Engineer: The target is the putative HTH-type transcriptional regulator YddM from Eubacteriales, possibly just one domain of it: MNKLEYQELIAFHPGYYVKDYIDEQGITQEELAKRLQTTPKYISDLVNGRINLTDEMVLKLSIVFGTSTKLWLNLNQ

The starting binder is a nanobody: QVQLVETGGGLVQAGGSLRLSCAASGSTFSTYIMGWFRQAPGKEREFVATINRRGTVTYYADSVKGRFTISRDNGKNMVYLQMHSLKPEDTAIYYCAAGRRVGDSGRVLFSYWGQGTQVTVSS

This is the structural model for those sequences.
Amino acid sequence: MNKLEYQELIAFHPGYYVKDYIDEQGITQEELAKRLQTTPKYISDLVNGRINLTDEMVLKLSIVFGTSTKLWLNLNQ
Amino acid sequence: QVQLVETGGGLVQAGGSLRLSCAASGSTFSTYIMGWFRQAPGKEREFVATINRRGTVTYYADSVKGRFTISRDNGKNMVYLQMHSLKPEDTAIYYCAAGRRVGDSGRVLFSYWGQGTQVTVSS
Repeated sequence: MNKLEYQELIAFHPGYYVKDYIDEQGITQEELAKRLQTTPKYISDLVNGRINLTDEMVLKLSIVFGTSTKLWLNLNQ
Repeated sequence: QVQLVETGGGLVQAGGSLRLSCAASGSTFSTYIMGWFRQAPGKEREFVATINRRGTVTYYADSVKGRFTISRDNGKNMVYLQMHSLKPEDTAIYYCAAGRRVGDSGRVLFSYWGQGTQVTVSS
């Protein structure tokens, strides 16, 4: 018998996942900014939830991290 | 599986501080994303804070940002919520929760929960 248990499904701001990824890779926000050809300010604003991903940045993140673009599009909803 | 037990709740005056603890049992604690949620009487359970598996990346609800700090100690199987500058609207049952990312959705499913600990902030 399958008992009903409480569950919560939470979508966090895409900046959380960017921060988690660079932490696991051991790179800085400045290094990520360089790889994405953007500014450290943009990365800082993104990881702190002050701005959302642009479509351009969705593509760049998928390339730099080797992920699907679907991941970043889903997080940006 | 993981079992979670919260402690540290109580009555505190507005402007005060309180530290909640969550003890986890089971050998898989370090594999979970951990979070704190809260539920006030008559309201839906709401997200408060989360911390990644390594304990290095955190995320907070806007209503608690700057006042609350989540942390974890994987060696002791513990999660903490340090609360400062408490307000009457922080009054709720606080729940510790464990979750994992769901596929490519980018979402975290919090599936394991403690029984909760009551925090009451008087004015």

How does it sit?

Analyst: The structures here are modeled, so every effect on binding is a prediction, not a measurement. Numbering is sequential along each chain. CDR3 runs alongside a target strand, with binder Val108 and Phe110 making backbone hydrogen bonds to target Ile10 and Glu8. CDR2 faces a target helix carrying Tyr16 and the acidic Asp20, Asp23 and Glu24. The binder's framework rests against target Tyr6, Glu8, Ile10 and Phe12.

Engineer: What do the binder edits Thr50Asp, Arg107Val and Phe110Met do? Thr50 touches target Phe12 and Tyr16, Arg107 lies along Leu9 to Ala11, and Phe110 meets Glu8 and Ile10.

Analyst: They are computed to be unfavorable. No reliable pose emerges, though a carboxylate beside two aromatic rings may be costly to bury.

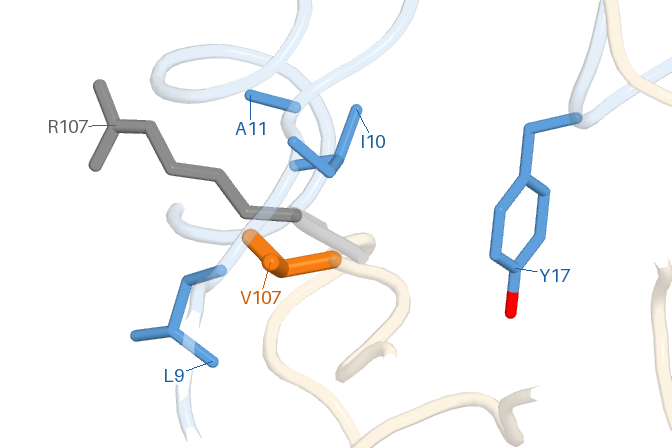
Arg107Val, with the old side chain gray, the new one orange, and target Leu9, Ile10, Ala11 and Tyr17 blue. Dashes in these pictures mark polar contacts in a single prediction; the text goes by what most predictions agree on, which may be fewer bonds.

Engineer: And Arg54Gly, Tyr59Gln, Leu109Thr and Phe110Lys? On the target, Arg54 pairs with Asp23, Tyr59 covers Phe12, His13 and Tyr16, Leu109 touches Gln7 and Leu9, and Phe110 lies on the strand.

Analyst: This design is also computed to be unfavorable. Its placement is uncertain, but giving up a salt bridge and two rings could explain the result.

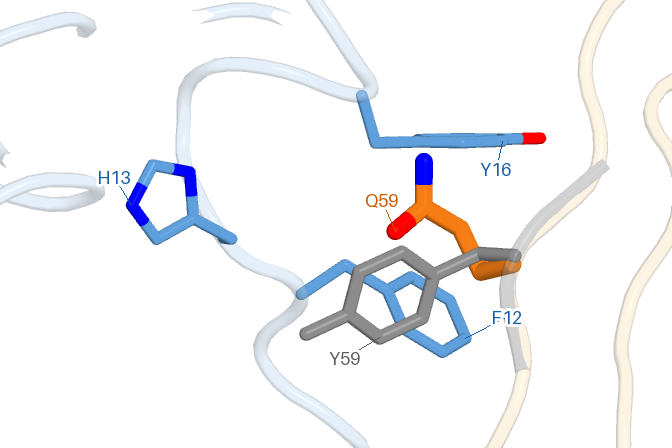
Tyr59Gln laid onto the earlier pose, beside target Phe12, His13 and Tyr16.

Engineer: What about Asp104Leu, Gly106Asp and Arg107Asn? Asp104 and Gly106 make backbone hydrogen bonds to target Asn74 and Tyr17, and Arg107 follows the strand.

Analyst: The combination is computed to be unfavorable, with no dependable pose. Aspartate at 106 may bring charge too near the target's leucines.

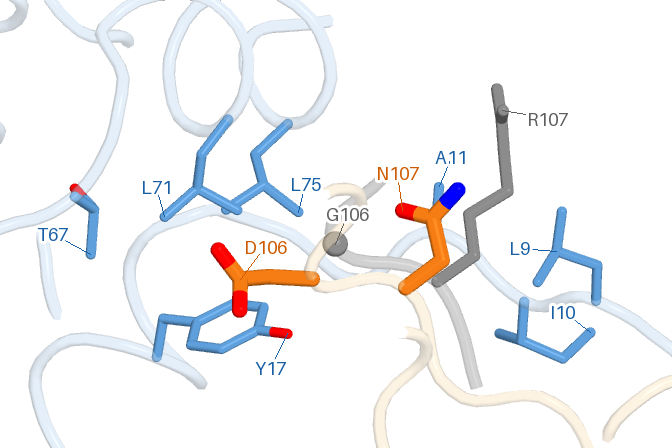
Arg107Asn and Gly106Asp near target Leu9, Tyr17, Leu71 and Leu75.

Engineer: Consider Thr56Asp, Arg107Lys and Val108Ile. Thr56 hydrogen-bonds to target Asp23, while the other two span target Leu9 to Phe12.

Analyst: Together they are computed to be unfavorable. The contacts are unresolved, although Asp56 would plausibly repel target Asp23.

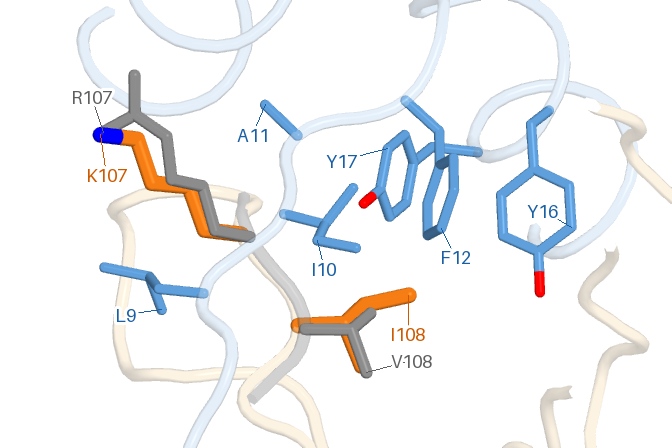
Val108Ile and Arg107Lys beside target Leu9, Ile10, Ala11 and Phe12.

Engineer: How about Ile33Trp, Ile51Met, Gly106Met and Phe110Asn? Both isoleucines graze target Tyr16, Gly106 bonds to Tyr17, and Phe110 rests on Ile10.

Analyst: That set is computed to be unfavorable and cannot be placed with confidence. Losing the hydrophobic ring at 110 is one possible cause.

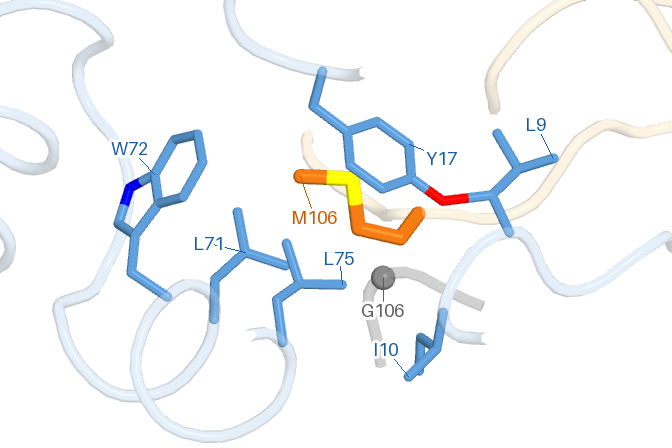
Gly106Met among target Tyr17, Leu71, Trp72 and Leu75.

Engineer: And Thr50Arg, Val102Ile and Leu109Val? Thr50 sits against target Phe12 and Tyr16, Val102 brushes Leu9, and Leu109 covers Gln7 and Leu9.

Analyst: These are computed to be unfavorable, so the start remains the working design. There is no trustworthy pose, but position 50 may tolerate neither sign of charge against those rings.

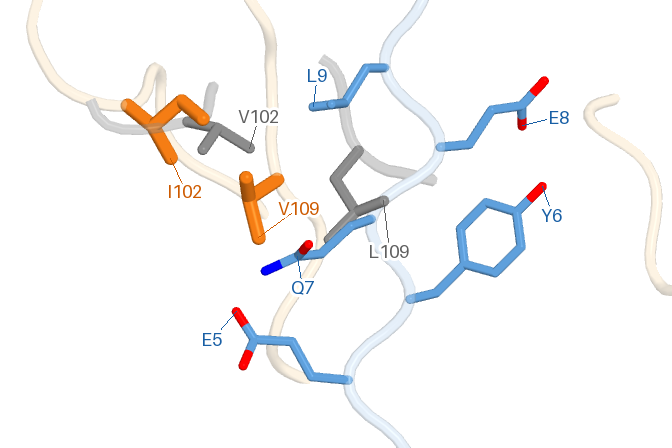
Leu109Val and Val102Ile beside target Gln7, Glu8 and Leu9.

Engineer: What does Arg107Tyr do alone? The arginine contacts target Leu9, Ile10 and Ala11.

Analyst: It is computed to be favorable and enters the working design. Tyr107 lies against target Leu9, Ala11 and Asn74, and the backbone bond to Asn74 passes from binder Asp104 to Ser105. A ring probably suits this mostly nonpolar patch better than a charged chain. The earlier replacements at 107 came with other edits, so their individual effects are unknown.

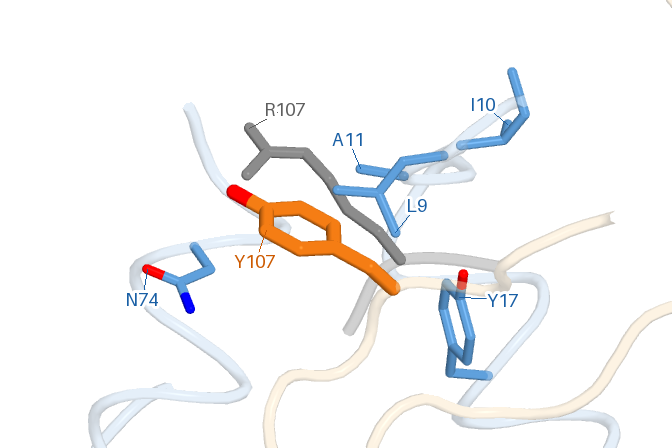
Arg107Tyr beside target Leu9, Ala11 and Asn74.

Engineer: From there, what about Asn52Glu, Arg101Ser and Gly106Asp? Asn52 hydrogen-bonds to target Asp20, Arg101 now pairs with that acid, and both Arg101 and Gly106 contact target Tyr17.

Analyst: The effect is computed to be strongly unfavorable, and the pose is unsettled. Adding two acids and removing an arginine probably creates repulsion with the acidic helix.

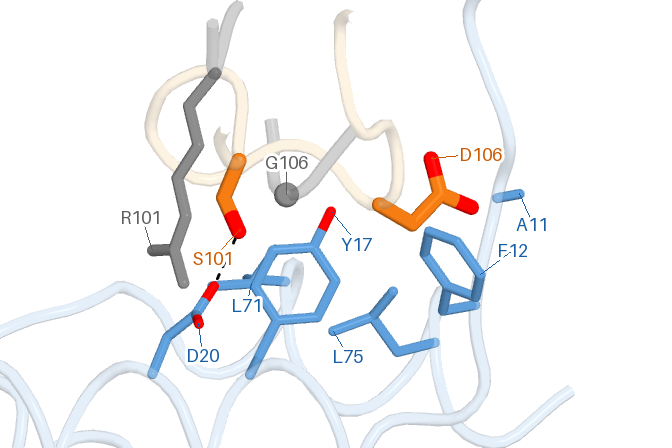
Gly106Asp and Arg101Ser near target Tyr17, Asp20, Leu71 and Leu75.

Engineer: Consider Ser105Thr, Phe110Tyr and Ser111Ala. On the target, Ser105 bonds to Asn74, Phe110 bonds to Glu8 and covers Ile10 and Phe12, and Ser111 skims Tyr6 and Gln7.

Analyst: Computed to be favorable, the trio is carried forward. Tyr110 keeps the same contacts, Ala111 remains peripheral, and Thr105 loses the hydrogen bond, only grazing target Leu71 and Asn74. These contacts do not explain the gain.

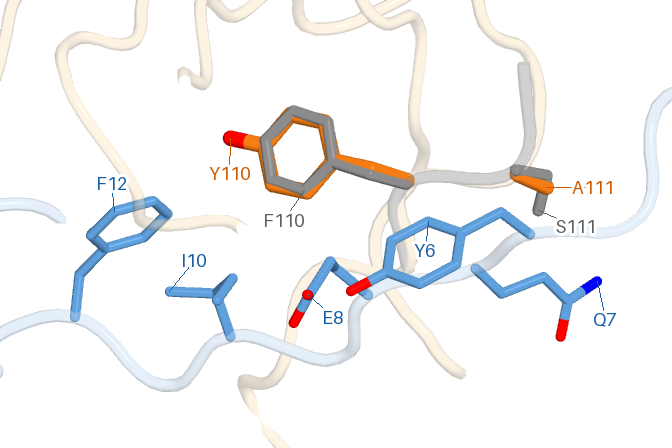
Phe110Tyr and Ser111Ala beside target Gln7, Glu8, Ile10 and Phe12.

Engineer: And Val102Asp, where the valine just brushes target Leu9?

Analyst: This edit is computed to be favorable and is kept. Asp102 has no persistent target contact. Elsewhere, binder Tyr107 reaches target Leu75, while binder Asp104 loses a hydrogen bond to target Ser68. An exposed polar residue may suit the loop, but no direct interaction accounts for it.

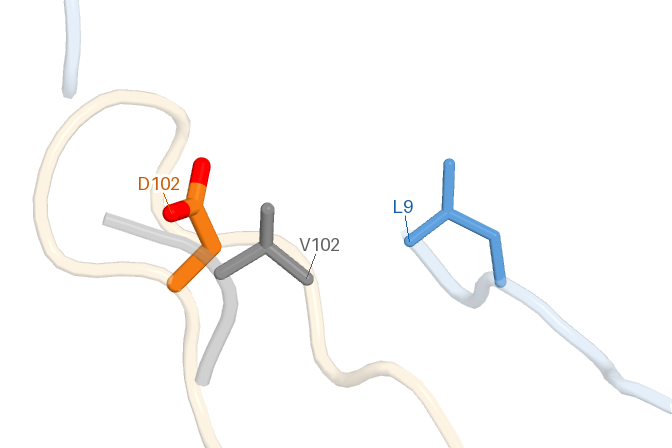
Val102Asp with target Leu9.

Engineer: What about Arg54Ser, Tyr59Thr, Gly103Val and Gly106Val? Arg54 pairs with target Asp23, and Tyr59 covers Phe12, His13 and Tyr16. Both glycines graze target Leu71, and Gly106 also grazes Leu75.

Analyst: They are computed to be markedly unfavorable. Val106 bonds through its backbone to target Tyr17 and contacts Leu71, Asn74 and Leu75. However, Ser54 offers target Asp23 only a hydrogen bond, Thr59 misses His13, and binder Arg101 loses its salt bridge to Asp20. Weaker charge pairing may outweigh the added packing.

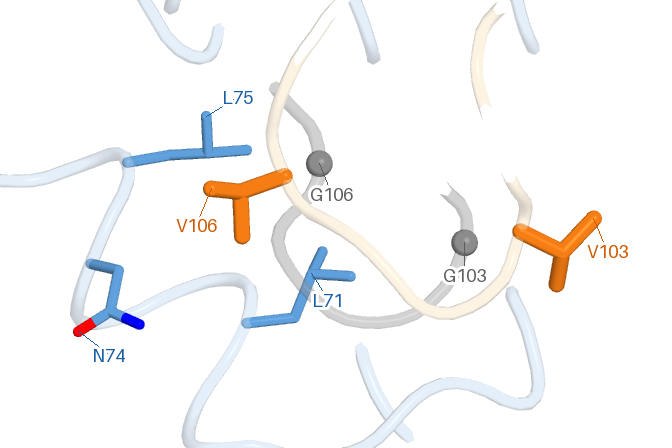
Gly106Val and Gly103Val beside target Leu71, Asn74 and Leu75.

Engineer: How about Ile33Arg, Thr56Asn, Arg101Leu and Leu109Thr? On the target, Ile33 skims Tyr16, Thr56 bonds to Asp23, Arg101 meets Tyr17 and Asp20, and Leu109 covers Gln7 and Leu9.

Analyst: This is computed to be favorable and becomes the working design. Arg33 takes over the salt bridge to target Asp20, while Leu101 stays against Tyr17. Asn56 and Thr109 keep their predecessors' partners. Binder Thr105 and Gly106 gain backbone bonds to target Asn74 and Tyr17, though Tyr107 leaves Asn74 and Leu75. Dividing charge pairing and packing between two residues may help, but no edit is isolated.

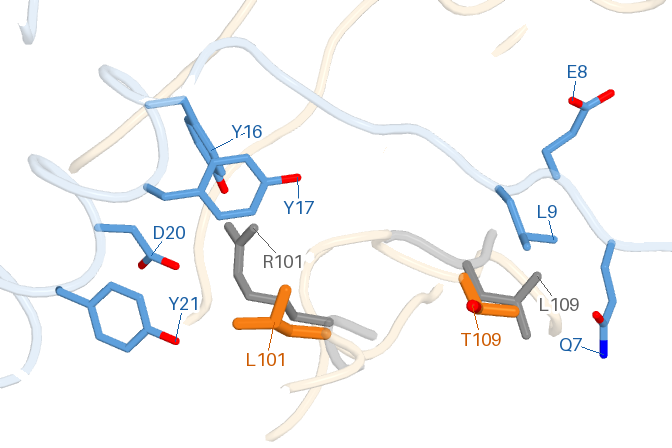
Leu109Thr and Arg101Leu with target Gln7, Leu9, Tyr17 and Asp20.

Engineer: And Thr31Ser, Arg33Tyr and Thr109Leu? Thr31 has no stable partner, Arg33 pairs with target Asp20, and Thr109 touches Gln7 and Leu9.

Analyst: The result is computed to be strongly unfavorable. Ser31 stays out of contact, Leu109 keeps the same neighbors, and Tyr33 hydrogen-bonds to target Asp20. With leucine at binder position 101, that acid now lacks a positive partner, which is the likeliest cost.

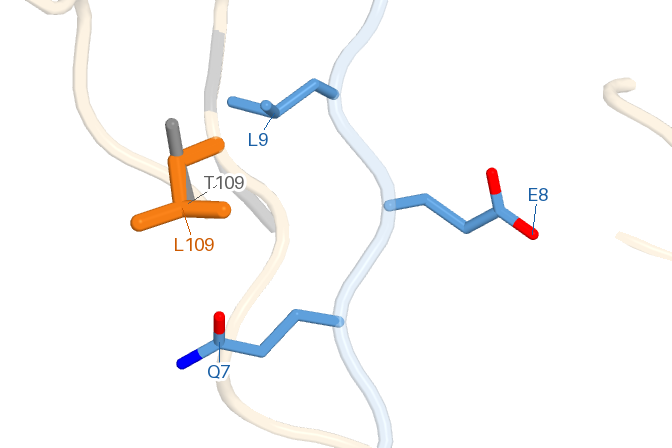
Thr109Leu beside target Gln7, Glu8 and Leu9.

Engineer: Consider Arg33Asp, Asn56Ser, Tyr59Glu and Tyr107Leu. Arg33 and Asn56 engage target Asp20 and Asp23, Tyr59 covers Phe12 and Tyr16, and Tyr107 spans Leu9 to Ala11.

Analyst: By a wide margin, these are computed to be unfavorable. Asp33 loses the salt bridge, and Leu107 no longer reaches target Ile10. New bridges from binder Glu59 to target Lys19 and binder Arg53 to target Asp20 apparently cannot compensate, perhaps because the binder brings more negative charge to an acidic surface.

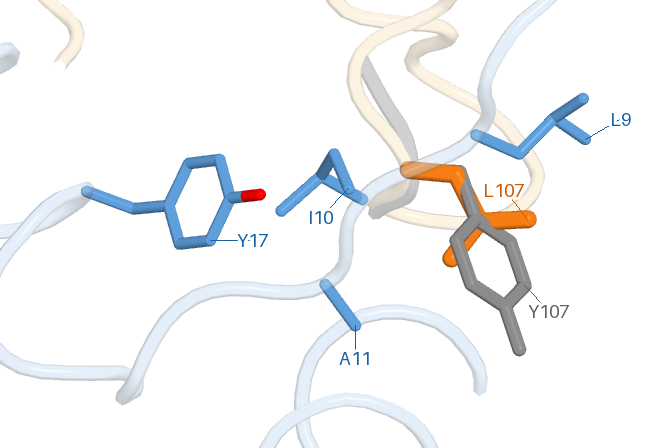
Tyr107Leu beside target Leu9, Ile10, Ala11 and Tyr17.

Engineer: What about Arg33Lys, Arg53Leu and Gly106Trp? The arginines pair with target Asp20 and Glu24, and Gly106 bonds to Tyr17.

Analyst: That design is computed to be highly unfavorable. Lys33 keeps its salt bridge, and Trp106 keeps the backbone bond while pressing against target Tyr17, Phe65, Thr67, Leu71, Trp72 and Leu75. Leu53, however, hardly reaches target Glu24. The lost charge pair or strain from replacing glycine could be responsible, so more contact need not mean a better design.

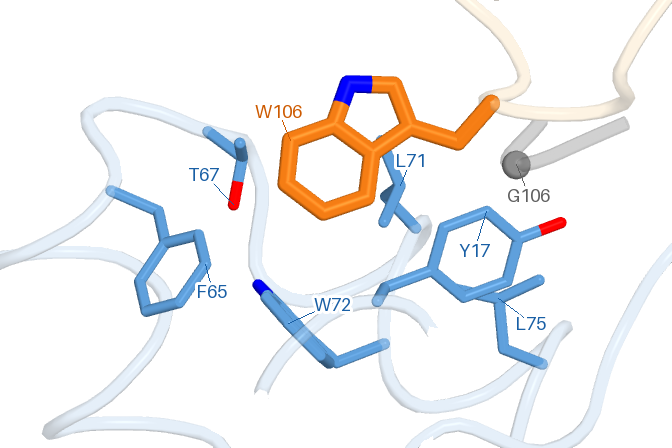
Gly106Trp among target Tyr17, Phe65, Leu71, Trp72 and Leu75.

Engineer: What does Asn52Lys do alone? The asparagine hydrogen-bonds to target Asp20 and Asp23.

Analyst: It is computed to be sharply unfavorable, leaving no reliable pose. Positive charge is evidently not enough here. A short amide probably fits between the acids where a long side chain cannot, which is also consistent with the earlier design containing Glu52.

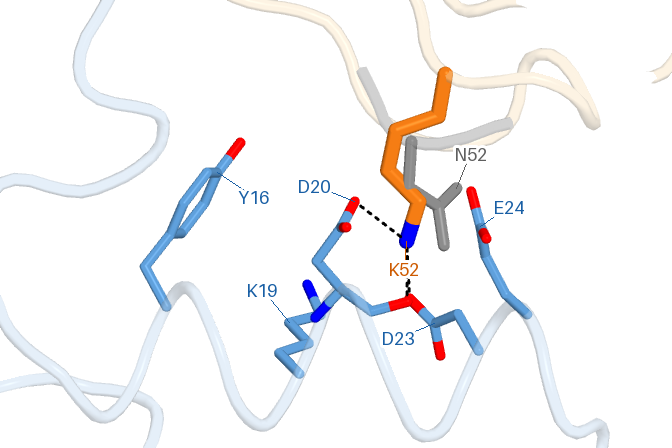
Asn52Lys near target Lys19, Asp20 and Asp23.

Engineer: And Ala111Pro? In the working design, the alanine rests on target Gln7.

Analyst: Proline is computed to be very unfavorable. It loses that contact, and binder Gly106 loses its bond to target Tyr17, although Tyr107 regains target Asn74. Proline's constrained backbone may distort CDR3 beside the paired strand.

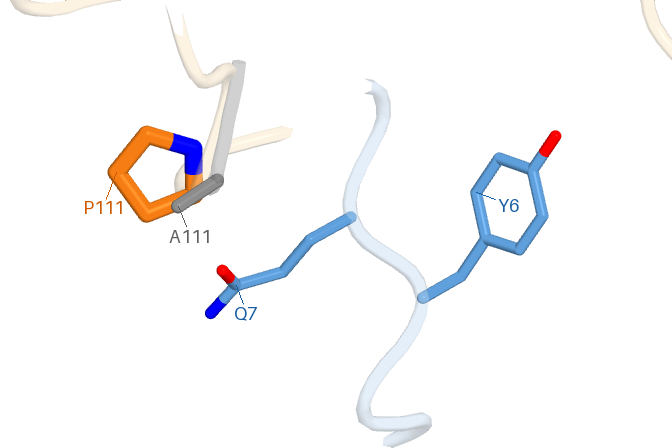
Ala111Pro beside target Tyr6 and Gln7.

Engineer: How about Tyr110His? The tyrosine shares a backbone bond with target Glu8 and covers Ile10 and Phe12.

Analyst: This edit is computed to be strongly unfavorable, and the binder cannot be placed confidently. A smaller, more polar ring probably covers that hydrophobic patch poorly, in keeping with the designs carrying methionine, lysine or asparagine there.

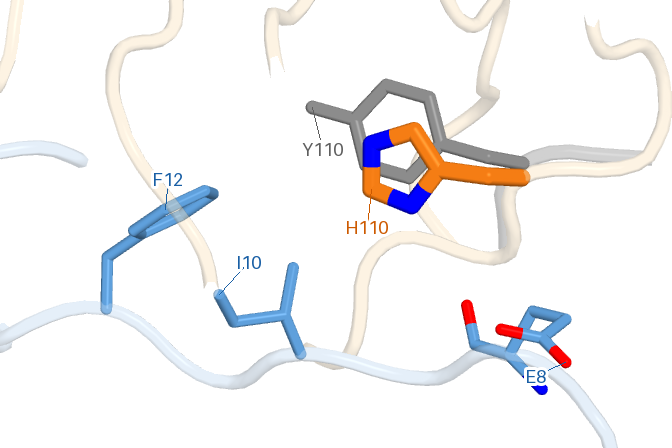
Tyr110His beside target Glu8, Ile10 and Phe12.

Engineer: Which design comes out best overall?

Analyst: The working design carrying Ile33Arg, Thr56Asn, Arg101Leu, Val102Asp, Ser105Thr, Arg107Tyr, Leu109Thr, Phe110Tyr and Ser111Ala: QVQLVETGGGLVQAGGSLRLSCAASGSTFSTYRMGWFRQAPGKEREFVATINRRGNVTYYADSVKGRFTISRDNGKNMVYLQMHSLKPEDTAIYYCAAGRLDGDTGYVTYAYWGQGTQVTVSS

It is computed to be far more favorable than the start, with moderate confidence in its predicted interface.

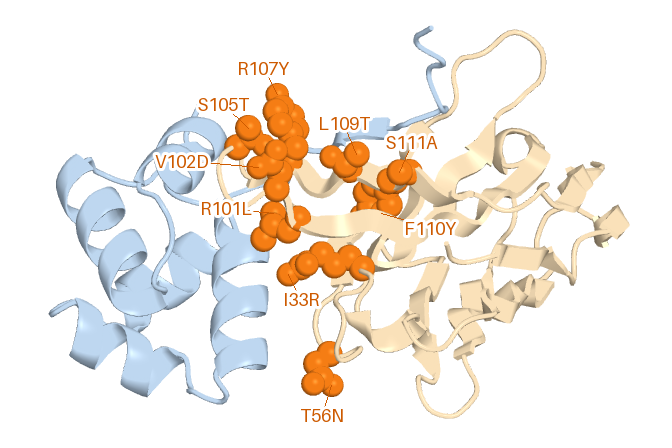
The whole final complex, with the target pale blue, the binder pale orange and side chains that differ from the start as orange spheres.

Engineer: What does this target want from a binder?

Analyst: The predictions favor a CDR3 that pairs with the target strand through the backbone at 108 and 110 and covers the nonpolar surface from target Leu9 to Phe12. That means tyrosine at 107 and tyrosine or phenylalanine at 110, supported by framework Phe37, Phe47 and Trp113. Aspartate is preferred to valine at 102, outside the contact surface.

Along the acidic helix, they favor binder arginines at 33, 53 and 54 for target Asp20, Glu24 and Asp23, with short, neutral hydrogen-bonding side chains at 52 and 56. Binder Thr50, Tyr59 and Leu101 cover the neighboring target rings.

They disfavor lysine at 52, histidine at 110 and proline at 111, each seen alone. Less certainly, because the edits come in groups, they argue against acids facing the helix, charge at 50, replacing Gly106, and trading salt bridges for extra packing.